Researcher: The target is signal peptidase I from Bacteria, with this sequence: MLFFYLVIYLFIGFCRYKVFKKAGREDAWAGFVPVYNAIVLSQIIKKPSWFFILFYVPFVFYYAYFVTGDKLGKGFGKGENSTVWGVIGLLTGLFVNMIAHAFGSDQFDSSAVPDETA
The starting binder is an antibody Fv, heavy chain (H:) and light chain (L:), each numbered sequentially: VH: EVQLQQSGPELEKPGASVKISCKASGYTFTVYHMNWVKQSNGKSLEWIGNIFPATGRTSYNQKFKGRATLTVDKSSSTAYMQLKSLTSEDSAVYYCARTNNQYIGLDYWGQGTTLTVSS VL: DIQMTQSPASLSASVGETVTITCRASKNIYYYLAWYQQKQGKSPQLLVYNAANLLEGVPSRFSGSGSGTQFSLKINSLQPEDFGSYYCQHHYNNLYTFGGGTKLEIK

Predicted structure:
Amino acid sequence: MLFFYLVIYLFIGFCRYKVFKKAGREDAWAGFVPVYNAIVLSQIIKKPSWFFILFYVPFVFYYAYFVTGDKLGKGFGKGENSTVWGVIGLLTGLFVNMIAHAFGSDQFDSSAVPDETA
Amino acid sequence: EVQLQQSGPELEKPGASVKISCKASGYTFTVYHMNWVKQSNGKSLEWIGNIFPATGRTSYNQKFKGRATLTVDKSSSTAYMQLKSLTSEDSAVYYCARTNNQYIGLDYWGQGTTLTVSS
Amino acid sequence: DIQMTQSPASLSASVGETVTITCRASKNIYYYLAWYQQKQGKSPQLLVYNAANLLEGVPSRFSGSGSGTQFSLKINSLQPEDFGSYYCQHHYNNLYTFGGGTKLEIK
């Protein structure tokens, strides 16, 4: 069982790495680093760096996953369909989102991610 | 090291068009927005627009919409700004500048291209 | 459109003095403001991002402050290399507007 969890973690870590590379991050290796990957992800979606704390707060992490899935969807050009990606993020803890964005052909455009109040 | 090398000075007549180039090196060209900025009389700065090279998506300052066209050539890592229907008010120094993805600021600038428009 | 009003337009000060440059936005831009320095004959250089964060390598005598519609750049203990022009710039909603600039001259 531990071996399978490690393999899954490394796989999703690689997916985060690819997503971070698409976002132009020089620290894309953060995809493999616990906690730090959430900090980088918060920055990519134009949230304050402290936003990552919400991923670890009971019940609040559903909101954090939804917002992150939605904003990543916007950045990857999903437009009005980004809400669907928010729901996917909520339901899968961003698992499906990272896989789809890592291996999809869409490019990440930071200007498509709304500023915090927009 | 990040470098933005712009094309040389341009001299044009009113009503003409000009195309200024900006060659990028030292970073992954396609994942950073490229901006164009006009500086008049060595003082006032005006943002013209930006382009995202990976998709070709552009945003323009409303003042320059319809006259300025931003393009890229991904294979040569070069951004272009075309400005048409030139007037003497277009005489200025034009800069290309890269948007930093982490804190959104113009962190690297080209050396500038002087455009002179005179009859 | 969001307009940026920068003051003063020009400023003379002696080495060692403390100066403050202000920038006012016509609408709330939260913290989406940057400060640039341009020395004579050179391209502008980024000093401050997100209103208050100094770019790595910028001397600590520089400080940015403000949010919403009122922002300032303070230079403590002015040095000879600090003279030049200073610009504020917002990037709210992927639109960029510069302030009118402040020319800082050393007496």
The structures and the binding effects are all computed, so experiments could show something different. The first mutant carries two replacements, H:R57->Y in CDR-H2 and L:N94->D in CDR-L3. In the current lead, the starting design, H:R57 lightly touches the target's D109 and A112, and L:N94 packs against the target's S111. Does this pair reduce the binder's affinity for the target?

Modeller: Yes, predicted affinity decreases, so the starting design stays the lead. Neither new side chain settles into a reliable position. A likely reason is charge: the pair removes a positive group near the target's acidic D109 and adds a negative one nearby. The two effects can't be separated here.

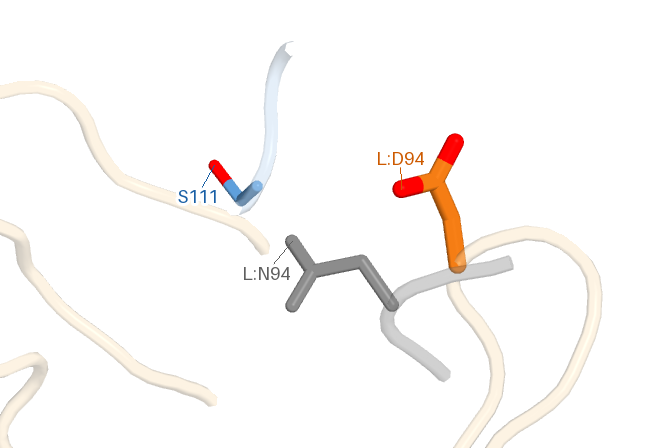
L:N94->D laid onto the earlier design's pose, near target S111; the old side chain is gray, the new one orange and the target's residues blue. Throughout, dashed lines are the polar contacts of just the one model drawn; the discussion ignores those that don't recur across predictions.

Researcher: Next is a single replacement in CDR-L1, L:Y32->F. The tyrosine makes slight contact with the target's D115 and E116. How does this mutant compare with the current lead in its affinity for the target?

Modeller: It is predicted to fall short of the lead, which is kept. The phenylalanine has no dependable placement in the model. The only thing removed is a hydroxyl, so the likely problem is a purely nonpolar ring facing two acidic target residues.

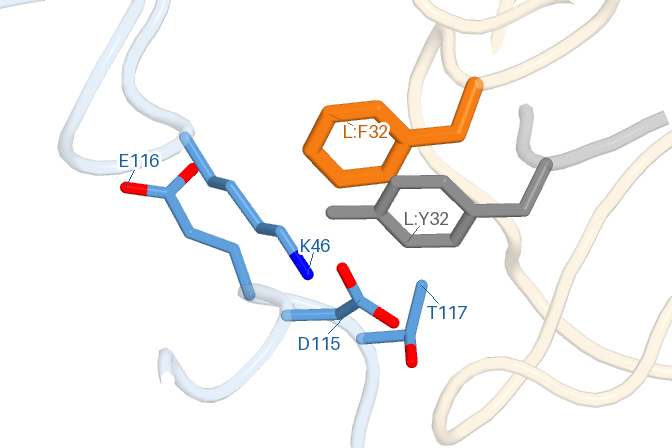
L:Y32->F, with target residues K46, D115, E116 and T117.

Researcher: Now two heavy-chain replacements together, H:H33->A in CDR-H1 and H:Q102->F in CDR-H3. H:H33 hydrogen-bonds to the target's D109 and S111 and also packs on S111, while H:Q102 packs on the target's R25. Is binding to the target lower or higher after this change?

Modeller: Lower, according to the prediction, and the lead is unchanged. Neither alanine nor phenylalanine is placed with any certainty. Alanine's side chain can't form hydrogen bonds, which probably costs the contacts H:H33 makes. How much the glutamine swap adds is unknown, since the two are only tried together.

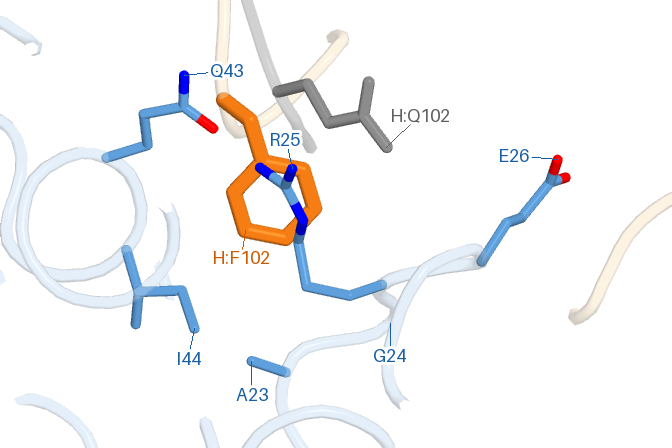
H:Q102->F, with target residues A23, G24, R25, E26, Q43 and I44.

Researcher: H:R57->Y comes back, this time with L:Y31->G in CDR-L1. The arginine still has its light contact with the target's D109 and A112, and L:Y31 has no steady contact with the target. For my report I need a short answer: what is the expected effect on binding?

Modeller: Expected to diminish binding, so the lead stands. Neither replacement gets a trustworthy position. Losing the positive charge near D109 again offers a plausible reason, and it fits the earlier mutant with the same arginine swap. Still, both mutants carry a second change, so the arginine can't be blamed with certainty.

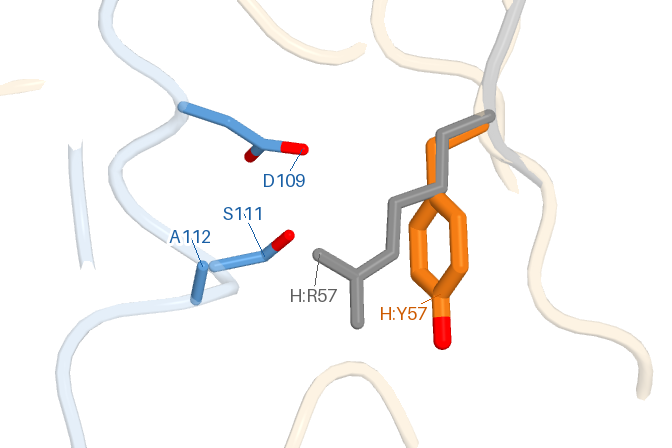
H:R57->Y laid onto the earlier design's pose, with target residues D109, S111 and A112.

Researcher: Back to CDR-L1, with L:Y32->T. This is the same tyrosine, lightly touching the target's D115 and E116. Does the replacement reduce the binder's affinity for the target?

Modeller: No, predicted affinity seems steady. With no gain to justify a switch, the lead stays as it is. The threonine keeps a slight contact with D115 and loses the one with E116. Unlike phenylalanine, it retains a hydroxyl, which probably suits the acidic surroundings better.

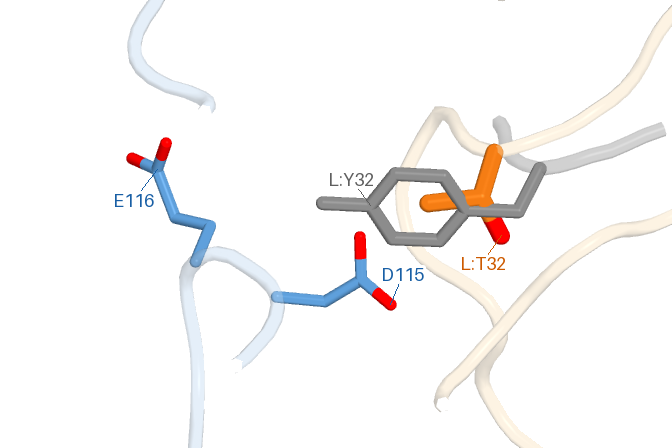
L:Y32->T, with target residues D115 and E116.

Researcher: The next mutant has one replacement in CDR-H3, H:I104->F. The isoleucine has no steady contact with the target. How does this mutant compare with the current lead in affinity?

Modeller: It is predicted to outperform the lead by a wide margin, and it becomes the new lead. H:F104 packs on the target's K46 and S110. Other contacts appear too: H:N101 hydrogen-bonds to the backbone of G24, H:Q102 packs on Q43, and the side chain of L:Y32 hydrogen-bonds to the backbone of K46. The likely reason is size, as the larger aromatic side chain can cover target surface that isoleucine leaves untouched.

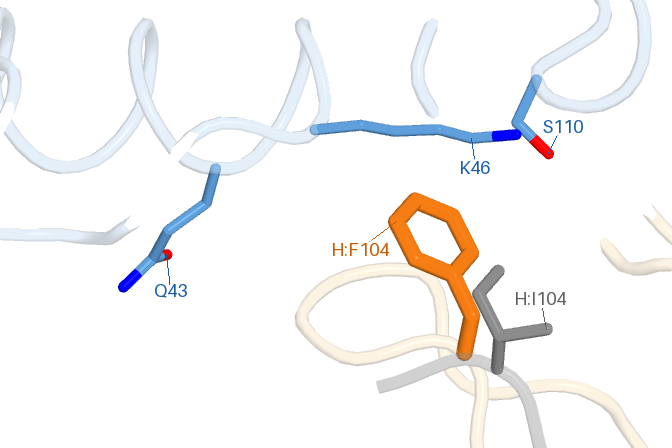
H:I104->F, with target residues Q43, K46 and S110.

Researcher: On that lead, H:R98->Y in CDR-H3 is paired with L:H91->Y in CDR-L3. H:R98 lightly touches the target's E26, and L:H91 lightly touches the target's D115. Is binding lower or higher after the two replacements?

Modeller: Lower, by prediction, so the H:F104 design remains the lead. H:Y98 has no steady target contact, while L:Y91 keeps a slight one with D115. Around them, H:N101 loses its hydrogen bond and packing at G24, and H:Q102 no longer packs on Q43. H:Y32, H:H33 and H:A54 gain contacts with G24, S111 and Q107, apparently without making up the difference. Removing a positive charge near E26 may contribute, but the pair isn't separated.

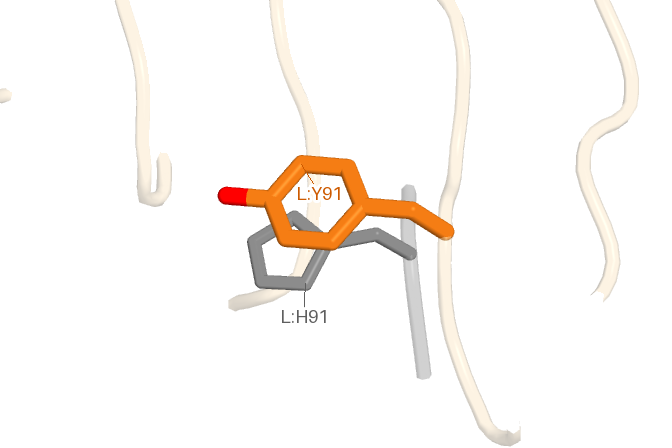
L:H91->Y, with no target residue close enough to be drawn.

Researcher: Two CDR-L1 replacements follow, L:N28->H and L:Y30->T. L:N28 has no steady target contact. L:Y30 packs on the target's E116, T117 and A118, and its side chain hydrogen-bonds to the backbone of A118. In short, what is the expected effect on binding?

Modeller: Expected to enhance binding, and this mutant is now the lead. L:H28 packs on A118, and L:T30 still packs on T117 and A118. The side chain of L:N93 also gains a hydrogen bond to the backbone of D115. Against that, L:Y31 loses its packing on P48, and L:Y32 and L:Y92 each lose a hydrogen bond to the target's backbone. With contacts moving both ways, the model doesn't clearly explain the gain, nor does it show which replacement matters more.

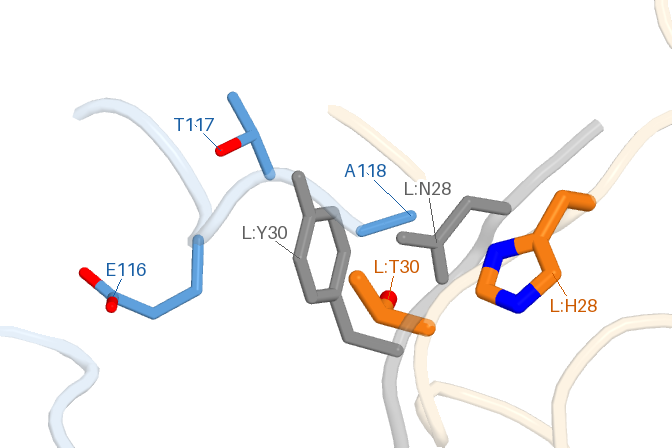
L:N28->H and L:Y30->T, with target residues E116, T117 and A118.

Researcher: Now H:Y32->E in CDR-H1 with L:Y92->N in CDR-L3. H:Y32 hydrogen-bonds to the target's E26 and to the backbone of G24, and L:Y92 packs on the target's D115. Does the pair reduce affinity for the target?

Modeller: Yes, predicted affinity drops sharply, and the lead is kept. Neither new residue has a position worth trusting. Glutamate puts a negative charge where tyrosine meets the target's own E26, so repulsion is a likely factor. The loss of L:Y92's ring could matter as well, and the pair doesn't reveal each one's share.

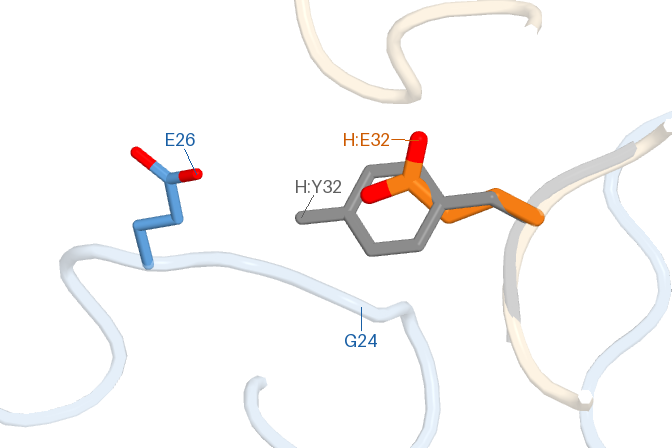
H:Y32->E, with target residues G24 and E26.

Researcher: The next pair is H:A54->G in CDR-H2 and L:N93->D in CDR-L3. H:A54 only grazes the target's Q107. L:N93 holds the target's D115 twice, through its own backbone and through its side chain, which hydrogen-bonds to the backbone of D115. How does this mutant compare with the current lead?

Modeller: It is predicted to fall short, so the lead doesn't change. The backbone of H:G54 gains a hydrogen bond to Q107, and L:D93 keeps both of its bonds to D115. L:Y92 gains packing on T117, while L:Y32 loses its packing on E116. The probable drawback is that L:D93 now sits close to another negative charge, D115. This pair alone can't confirm that.

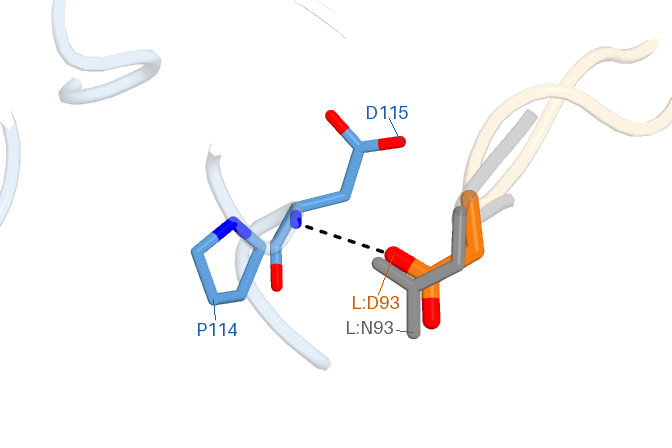
L:N93->D, with target residues P114 and D115.

Researcher: Then take L:N93->D alone, with the same two hydrogen bonds to the target's D115 at stake. Is binding lower or higher after this replacement?

Modeller: Lower, the prediction says, and the lead holds. So this replacement is enough to weaken modelled binding without any help from H:A54->G. The backbone bond to D115 remains, but the side-chain bond goes, and the two acids are again close together. Like charges repelling each other remains the simplest reading. Further off, H:Y32 loses its bond to E26 and L:T30 its packing on A118, while H:A54 gains packing on Q107.

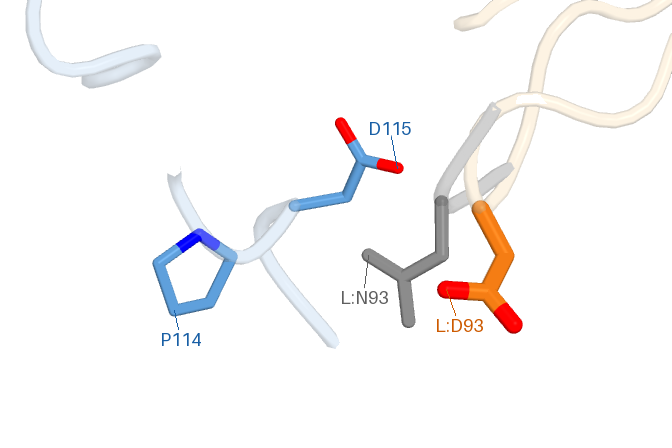
L:N93->D as the only replacement, with target residues P114 and D115.

Researcher: In CDR-L1, L:Y31->L is next. The tyrosine lightly touches the target's K47 and P48. In brief, what is the expected effect on binding?

Modeller: Expected to have no real effect, and the lead is retained. L:L31 has no steady contact with the target, and L:Y32 loses its packing on E116. The tyrosine's contact is slight to begin with, so there is probably little to lose at this position.

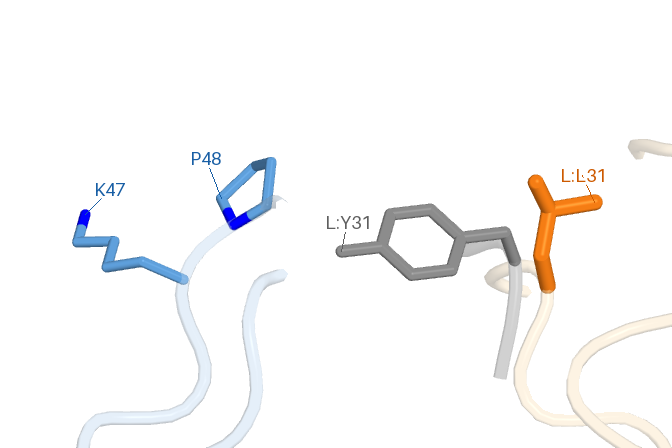
L:Y31->L, with target residues K47 and P48.

Researcher: H:F104->Y in CDR-H3 is combined with L:N93->D. H:F104 packs on the target's K46 and S110, and L:N93 has its two hydrogen bonds to the target's D115. Does this pair reduce affinity?

Modeller: Yes, predicted affinity decreases, and the lead stays put. H:Y104 keeps the packing on K46 and S110. L:D93 again keeps only its backbone bond and again lies near D115's negative charge. Since that replacement weakens predicted binding alone, it may account for the whole result. Whether tyrosine is any worse than phenylalanine at H:104 stays open.

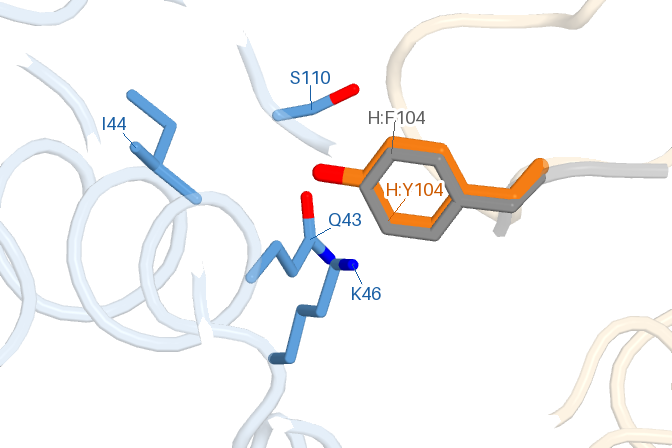
H:F104->Y, with target residues Q43, I44, K46 and S110.

Researcher: Now L:Y32->S in CDR-L1 with L:H91->R in CDR-L3. L:Y32 packs on the target's D115 and E116 and hydrogen-bonds to the backbone of E116, while L:H91 lightly touches D115. How does this mutant compare with the current lead?

Modeller: It is predicted to outperform the lead and takes its place. L:R91 forms a salt bridge with D115, although it also lies near the positive charge of K46. L:S32 keeps only a slight contact with D115. H:H33 gains packing on S110 and S111, and L:T30 on E116. The opposite charges of arginine and D115 are the likeliest source of the gain, but the two replacements aren't tested apart.

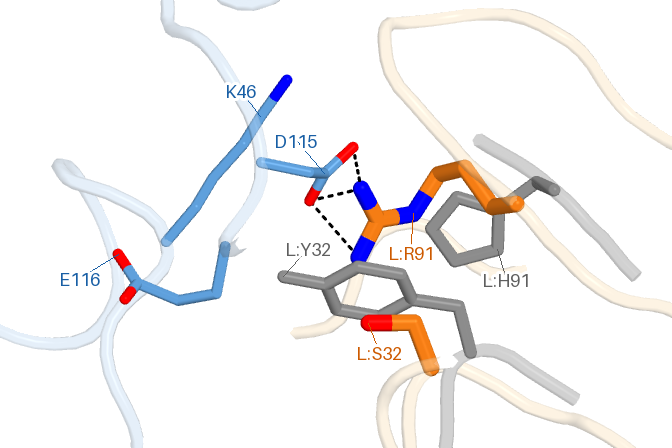
L:Y32->S and L:H91->R, with target residues K46, D115 and E116.

Researcher: One replacement in CDR-H3, H:N101->E. The asparagine packs on the target's G24 and hydrogen-bonds to its backbone. Is binding lower or higher?

Modeller: Far lower, by prediction, so the lead is unchanged. H:E101 turns to S110 instead, packing on it and hydrogen-bonding to it, and the contacts with G24 vanish. Neighbours suffer as well: H:Y32 loses its bond to E26, H:Q102 its packing on Q43, and H:F104 its packing on K46. The new bond to S110 probably can't repay the loss of asparagine's hold on G24.

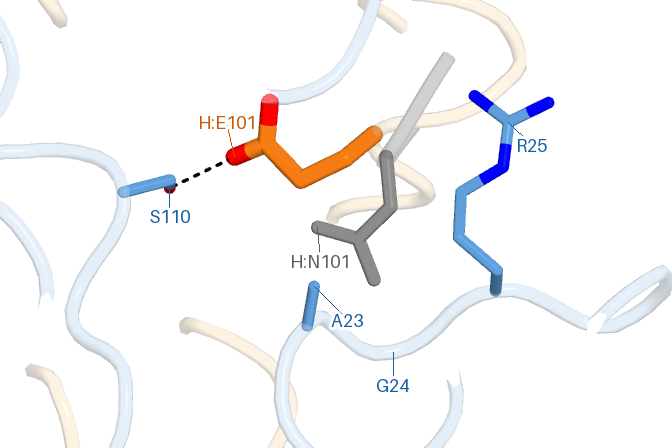
H:N101->E, with target residues A23, G24, R25 and S110.

Researcher: L:N93 is changed again, now L:N93->F, with the same two bonds to the target's D115 in place beforehand. What is the expected effect on binding?

Modeller: Expected to diminish binding, and the lead is kept. L:F93 packs on P114 and retains the backbone bond to D115, but the side-chain bond is gone. H:H33 also loses its packing on S110 and S111, and L:Y92 its packing on D115. Phenylalanine's side chain can't hydrogen-bond as asparagine's does, which is probably part of the cost.

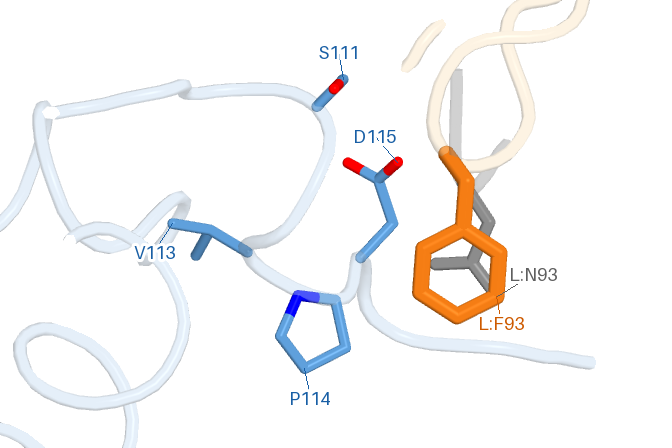
L:N93->F, with target residues S111, V113, P114 and D115.

Researcher: The next mutant joins H:F52->K in CDR-H2 to H:N101->M in CDR-H3. H:F52 packs on the target's F108 and D109, and H:N101 has its packing and hydrogen bond at G24. Does this pair reduce affinity?

Modeller: Yes, a large drop in affinity is predicted, and the lead stands. Neither lysine nor methionine has a dependable placement. Methionine can't replace asparagine's hydrogen bond to G24, a loss shared with the glutamate mutant. Swapping H:F52's ring for a charged chain may also hurt, but nothing isolates it.

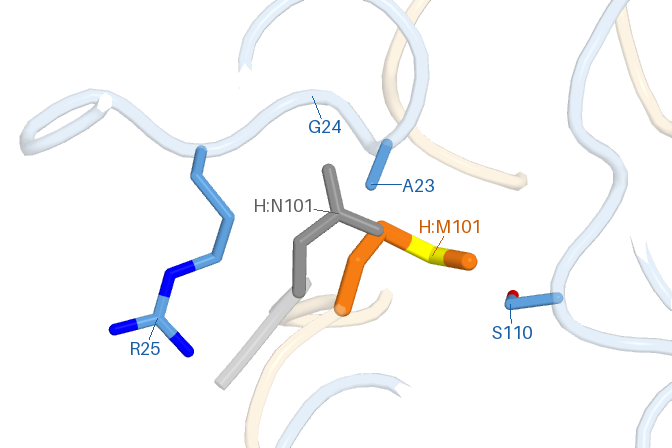
H:N101->M laid onto the earlier design's pose, with target residues A23, G24, R25 and S110.

Researcher: Which design is ahead at the end, and what does it carry?

Modeller: The L:S32 and L:R91 mutant. It carries H:I104->F, L:N28->H, L:Y30->T, L:Y32->S and L:H91->R, and is predicted to bind far better than the starting design. Its sequence: VH: EVQLQQSGPELEKPGASVKISCKASGYTFTVYHMNWVKQSNGKSLEWIGNIFPATGRTSYNQKFKGRATLTVDKSSSTAYMQLKSLTSEDSAVYYCARTNNQYFGLDYWGQGTTLTVSS VL: DIQMTQSPASLSASVGETVTITCRASKHITYSLAWYQQKQGKSPQLLVYNAANLLEGVPSRFSGSGSGTQFSLKINSLQPEDFGSYYCQHRYNNLYTFGGGTKLEIK

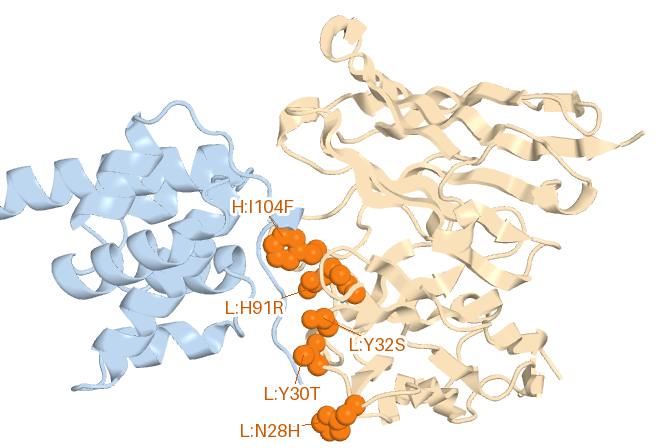
The whole final complex, with the target pale blue, the binder pale orange and the side chains that differ from the start as orange spheres.

Researcher: What does this target want from a binder, then?

Modeller: On the heavy chain, the predictions most clearly favor a large aromatic at H:104, packed on the target's K46 and S110, and asparagine at H:101, bonded to the backbone of G24. H:Y32, H:H33 and H:F52 also carry modelled contacts, with E26 and G24, with D109 and the serines S110 and S111, and with F108 and D109. Their replacements are only tried in pairs, so the case for keeping them is softer.

On the light chain, L:93 favors a neutral, polar asparagine beside D115, since both aspartate and phenylalanine weaken predicted binding there. Positive charge facing the target's acids also looks useful: L:R91 meets D115 and H:R57 meets D109, though neither is tested alone. L:32 tolerates a small polar residue but not phenylalanine, and L:31 accepts leucine with little change.

Researcher: And what should a designer avoid?

Modeller: The predictions advise against new acids near D115, E26 or D109, with the clearest evidence at L:93. They also advise against giving up the hydrogen bond to G24, even for a new contact elsewhere. A new contact doesn't guarantee a gain: H:E101 finds S110 and L:F93 finds P114, yet both mutants are predicted to bind less well.